# Mutants of a minibinder against nucleotide pyrophosphohydrolase

The target was nucleotide pyrophosphohydrolase.

Target sequence: MVRDAQDRVARFVATHDIDAPPAYRLLDAASELGELAKEVNESTDYGSDPEGVEVAEDELGDALFALLAFAEATDVDAESALDDAIEKYERRLEERGSAGSGE

Starting binder sequence: SAELEYVRRKLERVYEGFTNVNIPAADAATLKENIEATEGMIEILSEVKRFFRGDGEDRAADIVQEYIEMLEEQLRKLERAHPERAREEAQ

This is the structural model for those sequences.
């Protein structure tokens, strides 16, 4: 569960005394997303082979850690935030289908 | 300072990740994906800047703004390569 993963990150941060202000947590998340984007560009031959996408598991883990640490630093329940996002995306998909054509 | 060097180093990694696309070789779908990803990162960095401002870290926030502007230039390059995407955004 995402709540369990956030709790694991929170315990790790507390155990090692590496709390940081939200700005630094979000900056770290942005940096990890930059690394993922670079890896996607490299694996897709810089846009000429978009079906060649590969992502290293450890870089994905770093991004997830940073986002969960940010959620903890801002007192956000990441699982609830994810559920809200999914509900939002479901509404968007329904709106495209409700017109029939999807124009 | 060491804190400002940390901030700049992290922002350089963002910039490298979002400006390393081979625009002349990219197809329209890849350009659209890169436009949307770059727009998303600008929004994230705007939040980073807002948090730094709220903490009184104005020098850090100014560095973030510098990189926002660099990504905005990249966005313009991407949009020039994909004119239908740019026109749709302007409307």
């Amino acid at each position: 569960m995402v709540r369990d993963a956030q709790d694991r990150v929170a315990r790790f941060v507390a155990t090692h005394d590496i709390d940081a202000p939200p700005a630094y947590r979000l900056l770290d998340a942005a940096s990890e997303l930059g690394e993922l984007a670079k890896e996607v560009n490299e694996s897709t031959d810089y846009g000429s082979d978009p079906e060649g996408v590969e992502v290293a598991e450890d870089e994905l883990g770093d991004a997830l850690f940073a986002l969960l640490a940010f959620a903890e630093a801002t007192d956000v329940d990441a699982e609830s935030a994810l559920d809200d996002a999914i509900e939002k995306y479901e509404r968007r998909l329904e709106e495209r289908g409700s017109a029939g054509s999807g124009e | 300072s060491a804190e400002l060097e940390y901030v700049r180093r992290k922002l350089e990694r963002v910039y490298e990740g979002f400006t390393n696309v081979n625009i002349p070789a990219a197809d329209a779908a890849t350009l659209k994906e890169n436009i949307e990803a770059t727009e998303g990162m600008i929004e994230i960095l705007s939040e980073v800047k807002r948090f730094f401002r709220g903490d009184g870290e104005d020098r850090a926030a100014d560095i973030v703004q510098e990189y926002i502007e660099m990504l905005e230039e990249q966005l313009r390059k991407l949009e020039r390569a994909h004119p239908e995407r740019a026109r749709e955004e302007a409307q």

All structures here were modeled, so every effect on binding is a prediction rather than a measurement.

## 1. Mutant R13S/F18V/V48W

With R to S at position 13, F to V at 18 and V to W at 48, predicted binding was greatly reduced. Binder F18 had packed against target G34 and A37, and binder V48 against target L26 and L27, while binder R13 had made only glancing contact. Tryptophan may have crowded the leucines, but the mutant could not be placed reliably, leaving the cause unresolved.

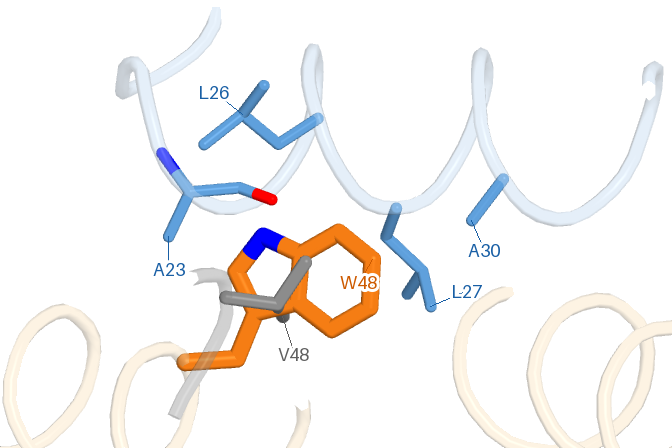
V to W at binder position 48 near target A23, L26, L27 and A30, with the old side chain gray, the new one orange and target residues blue. Each close-up shows one of several predicted models, with close polar atoms joined by dashes; some don't hold up in repeat predictions, and the text doesn't count them.

## 2. Mutant G17N/F18M/F52Y

Changing G to N at position 17, F to M at 18 and F to Y at 52 left the running best far ahead in predicted binding. In the binder's first helix, N17 reached target G34, E35 and K38 but lacked the glycine's backbone hydrogen bond to target N41, and M18 only grazed target G34. In the second helix, Y52 lost target L27. The new polar contact apparently did not offset these losses.

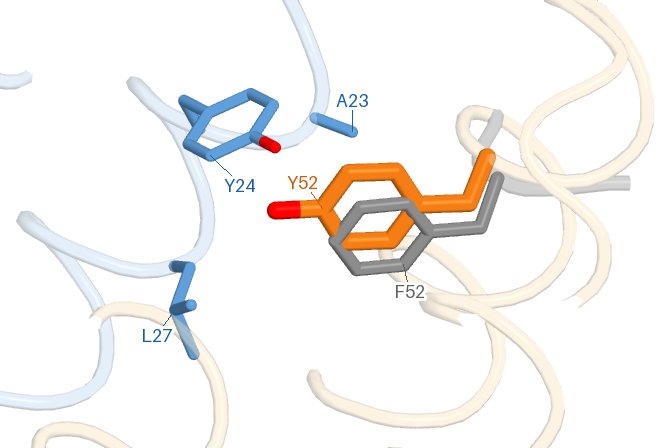
F to Y at binder position 52, with target A23, Y24 and L27.

## 3. Mutant A26L

The mutation A to L at position 26 raised predicted affinity and was carried forward. In this binder loop, alanine had scarcely reached target G47, whereas leucine packed against it. Glycine leaves the neighboring backbone exposed, and the longer nonpolar side chain probably covered that surface better.

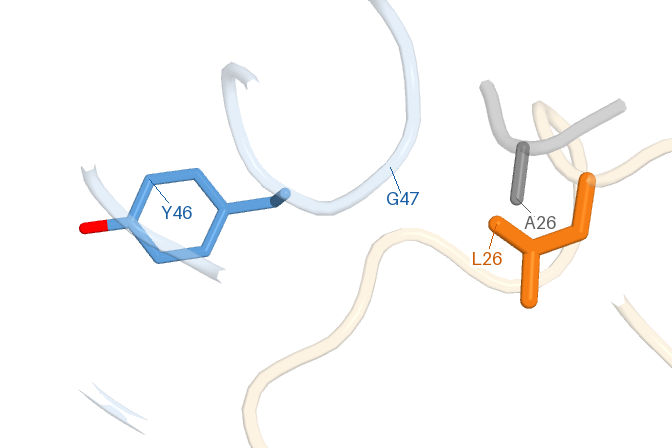
A to L at binder position 26, with target Y46 and G47.

## 4. Mutant K10T/G17V/I44F

The binder with K to T at position 10, G to V at 17 and I to F at 44 was a far weaker predicted hit than the running best. Binder K10 had formed a salt bridge with target D28, G17 had bonded to target N41, and I44 had rested on target L26. Lost charge or added bulk could have been responsible, but no dependable model of the complex emerged.

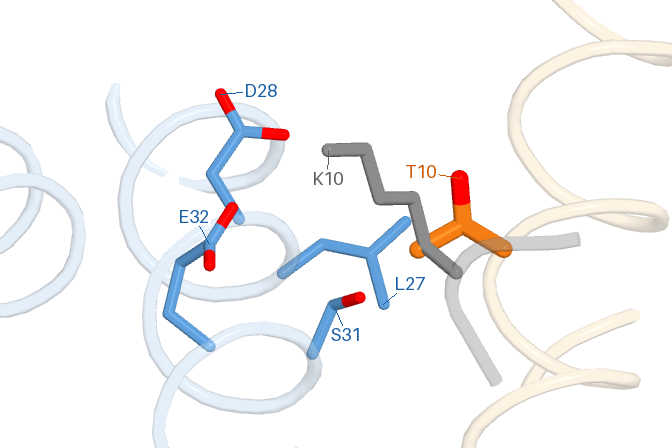
K to T at binder position 10, with target L27, D28, S31 and E32.

## 5. Mutant R13N/E16Q/F18Y/L26Q

With R to N at position 13, E to Q at 16, F to Y at 18 and L to Q at 26, binding was predicted to be maintained, and the running best stayed. Binder N13 replaced a salt bridge to target E35 with hydrogen bonds to S31 and E35. Binder Y18 added packing on target A37, Q16 remained peripheral, and Q26 lost target G47. Gains and losses may have canceled.

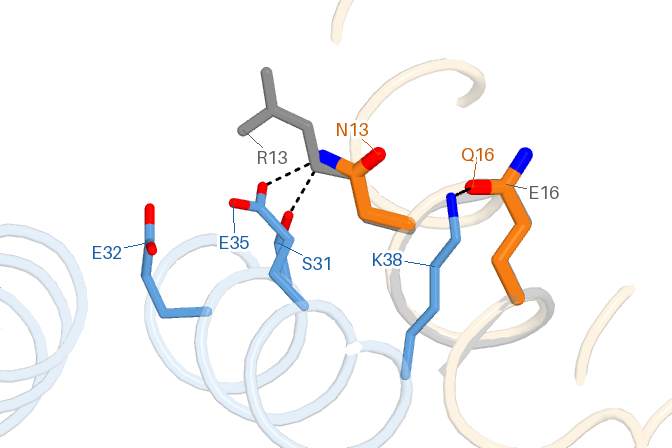
R to N at binder position 13 and E to Q at 16, with target S31, E32, E35 and K38.

## 6. Mutant L11M

Changing L to M at position 11 matched the running best in predicted binding and was not kept. Both side chains packed on target L27, which gained contact with binder Y6 and lost it with F52. Either nonpolar residue seemed adequate here.

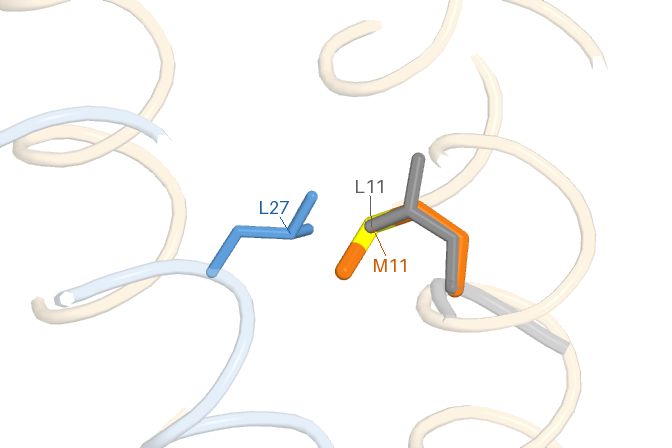
L to M at binder position 11, with target L27.

## 7. Mutant F52L

The mutation F to L at position 52 lowered predicted affinity. Phenylalanine had spanned target A23, Y24 and L27, but leucine no longer reached L27. The reduced hydrophobic coverage probably outweighed new contacts from binder R13 to target S31 and E32, and from binder V14 to S31.

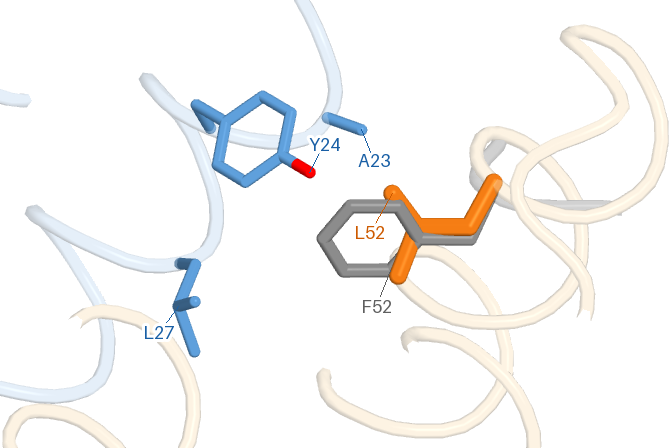
F to L at binder position 52, with target A23, Y24 and L27.

## 8. Mutant K10V/V14S/F18R

The binder with K to V at position 10, V to S at 14 and F to R at 18 was a much weaker predicted hit. These mutations removed the charge facing target D28 and put polar groups where nonpolar ones had met target A30 and G34. Burying such groups is usually costly, although the modeled placement was too uncertain to identify a cause.

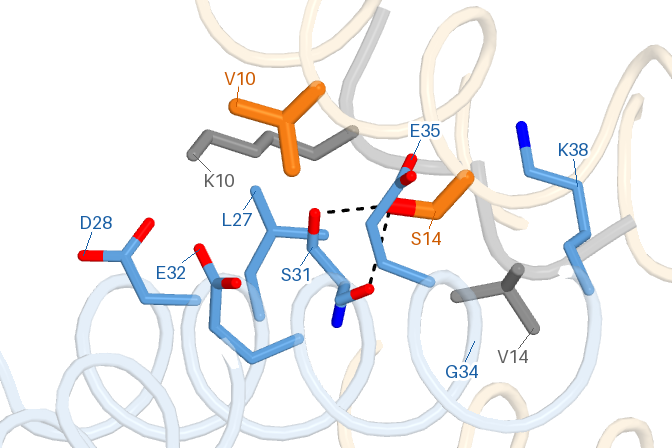
K to V at binder position 10 and V to S at 14, with target L27, D28, S31, E32, G34, E35 and K38.

## 9. Mutant R13N/L26M/R53K

With R to N at position 13, L to M at 26 and R to K at 53, predicted binding was enhanced, and this mutant became the running best. Binder N13 gave up the arginine's salt bridge but hydrogen-bonded to target S31, E35 and K38; an amide, being both donor and acceptor, can suit such mixed charges. Binder M26 still covered target G47, position 53 had no lasting target contact, and binder F18 lost target G34. N13 had also appeared in mutant 5 without net benefit, so it could not be credited alone.

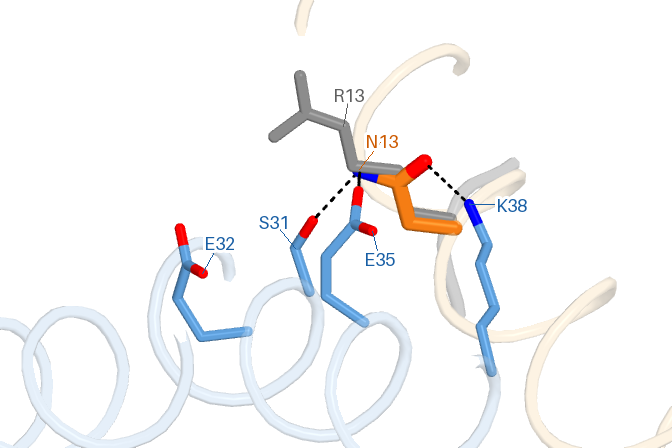
R to N at binder position 13, with target S31, E32, E35 and K38.

## 10. Mutant A25G/F51L/P83V/A86V

With A to G at position 25, F to L at 51, P to V at 83 and A to V at 86, the mutant outperformed the running best in predicted binding and replaced it. Binder L51 retained target P22, A23 and L26 but lost F70 and T74, while G25 loosened its contact with target S48. Binder N22 gained a hydrogen bond to S48, and binder E47 packed on target L26. Positions 83 and 86, in the third helix, made no persistent target contact. Smaller side chains may have let neighbors settle, but the contacts did not clearly explain the gain.

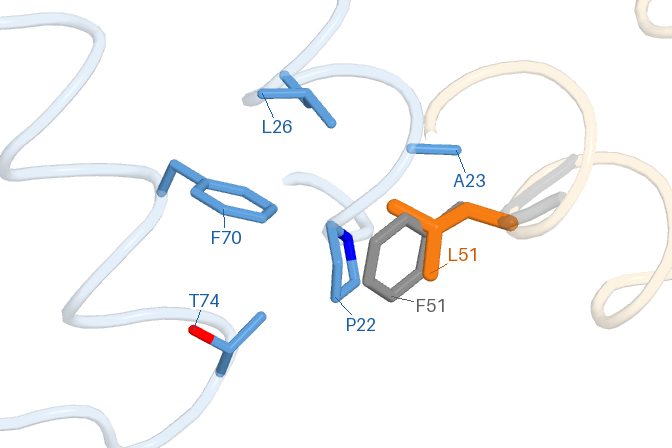
F to L at binder position 51, with target P22, A23, L26, F70 and T74.

## 11. Mutant V48A

The mutation V to A at position 48 left predicted affinity essentially flat and was not adopted. Alanine kept target L26 and lost L27, a contact that was perhaps dispensable because other binder residues also covered L27.

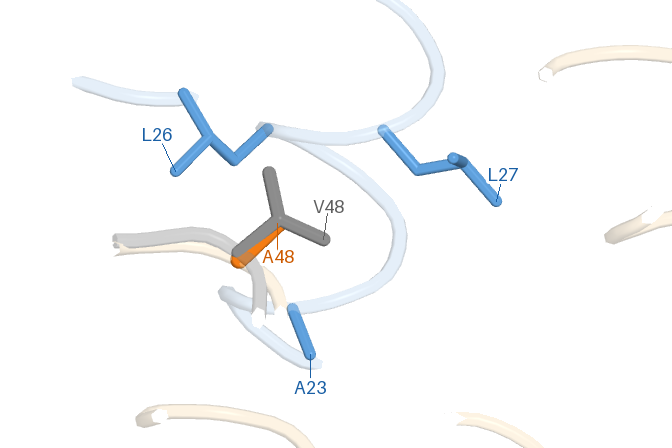
V to A at binder position 48, with target A23, L26 and L27.

## 12. Mutant L11M/N13E/F52L

The binder with L to M at position 11, N to E at 13 and F to L at 52 was a comparable predicted hit, so the running best stayed. Binder M11 kept target L27, L52 lost it, and E13 lacked the asparagine's hydrogen bonds and lay near the like-charged target E35. Binder L51 also lost packing. New contacts from binder Y6, F18 and E57 to target L27, G34 and Y24, respectively, may have compensated, so the cost of L52 seen in mutant 7 could depend on context.

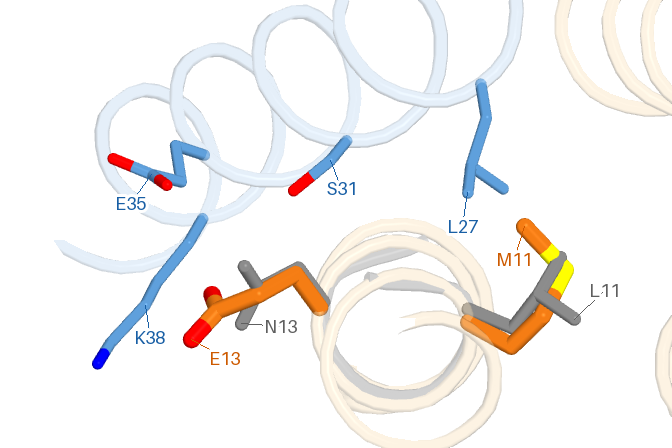
N to E at binder position 13 and L to M at 11, with target L27, S31, E35 and K38.

## 13. Mutant K10Q/G17T/L51R

With K to Q at position 10, G to T at 17 and L to R at 51, predicted binding was sharply reduced. Binder Q10 held target D28 by a hydrogen bond in place of the salt bridge, and T17 bonded to the backbone of target G34 instead of to N41. Binder R51 lost target L26 and brought a charge among the nonpolar P22, A23 and F70. Each change could have contributed.

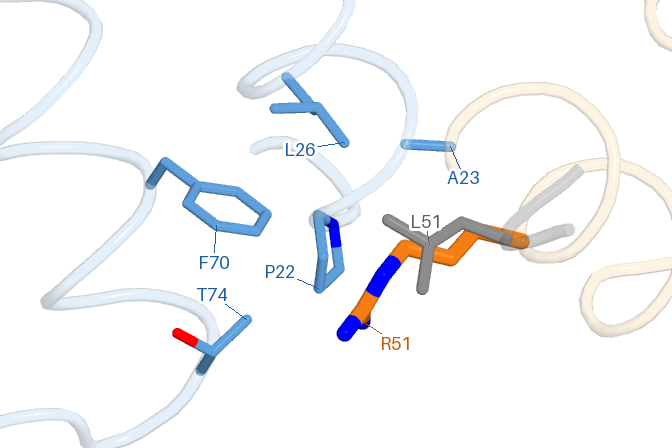
L to R at binder position 51, with target P22, A23, L26, F70 and T74.

## 14. Mutant Y6W/E16P/L45E/F52M

Changing Y to W at position 6, E to P at 16, L to E at 45 and F to M at 52 left the running best much the better predicted binder. Binder W6 gained target L27 but lost the hydrogen bond to D28, P16 lost a salt bridge to target K38, and M52 retained only target Y24. Proline may also have distorted the first helix, as nearby N13 and N20 lost hydrogen bonds. Binder E45 lost a marginal contact with target A30 and might have disturbed the fold.

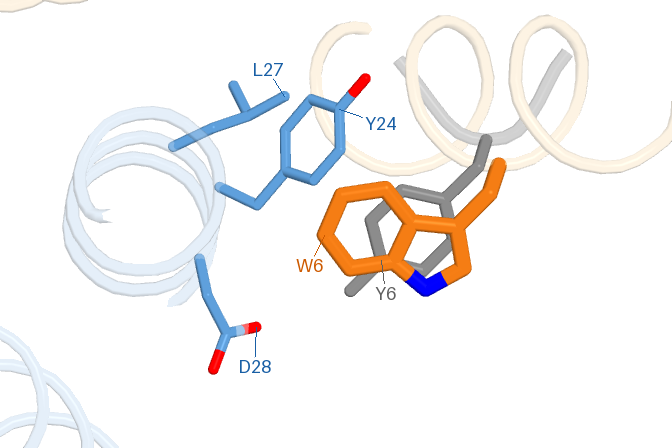
Y to W at binder position 6, with target Y24, L27 and D28.

## 15. Mutant G17R/N20D/E36D

Mutating G to R at position 17, N to D at 20 and E to D at 36 sent predicted affinity far down. Binder R17 formed a salt bridge with target E35, but both R17 and D20 now bonded through backbone to target K38 rather than N41, and D20 lost target Y46. Position 36 stayed off the interface. The binder shifted, and its K10 and N13 lost packing on target S31, suggesting that arginine did not fit the space glycine had occupied.

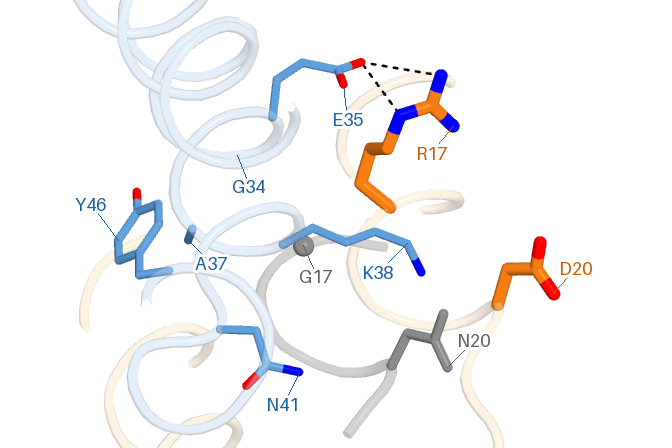
G to R at binder position 17 and N to D at 20, with target G34, E35, A37, K38, N41 and Y46.

## 16. Mutant E3I/Y6V/E16D/E36H

The binder with E to I at position 3, Y to V at 6, E to D at 16 and E to H at 36 was a predicted hit on a par with the running best and was not kept. Binder V6 lost target Y24 and D28, but I3 now packed on Y24, possibly compensating. The shorter D16 touched target K38 without a salt bridge, and H36 had no stable target contact.

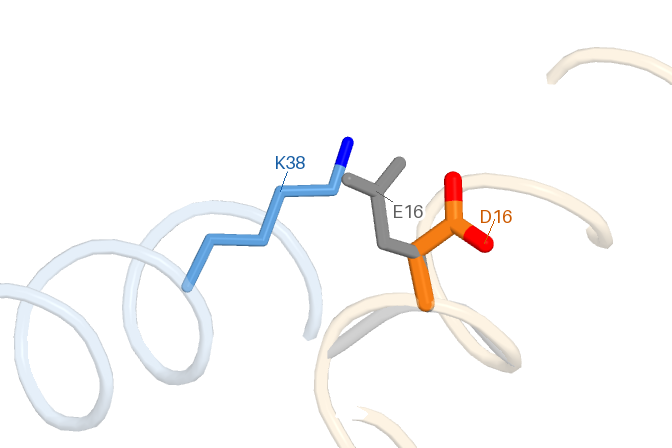
E to D at binder position 16, with target K38.

## Final design and target preferences

Mutant 10 was the best overall, with a confidently modeled interface and far better predicted binding than the start. It differed from the start at N13, G25, M26, L51, K53, V83 and V86.

Final binder sequence: SAELEYVRRKLENVYEGFTNVNIPGMDAATLKENIEATEGMIEILSEVKRLFKGDGEDRAADIVQEYIEMLEEQLRKLERAHVERVREEAQ

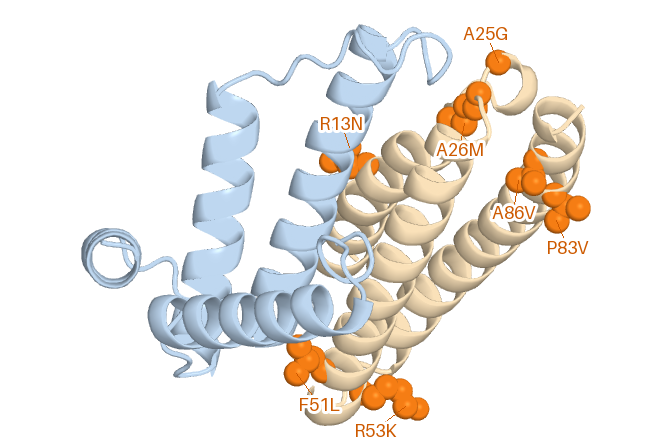
The whole final complex, with the target pale blue, the binder pale orange and side chains that differ from the start as orange spheres.

The predictions favored nonpolar coverage of target P22, A23, Y24, L26, L27, A30, L33 and A37, supplied by binder Y6, V7, L11, V14, F18, M41, I44, V48, L51 and F52. Single mutations supported phenylalanine over leucine at 52 and showed tolerance for methionine at 11 and alanine at 48. At the target's Y46 to S48 loop, the favored designs had asparagines at binder positions 20 and 22 and a long nonpolar residue at 26, covering G47.

Among polar contacts, the predictions favored K10 opposite target D28 and, less strictly, N13 among target S31, E35 and K38, with E16 beside K38. Glycine appeared best at 17, where the binder backbone met target N41. Every mutant replacing G17 or K10 fared far worse, although each carried other mutations. With the same caveat, the predictions argued against tryptophan at 48, positive charge at 18 or 51, and proline within the first helix.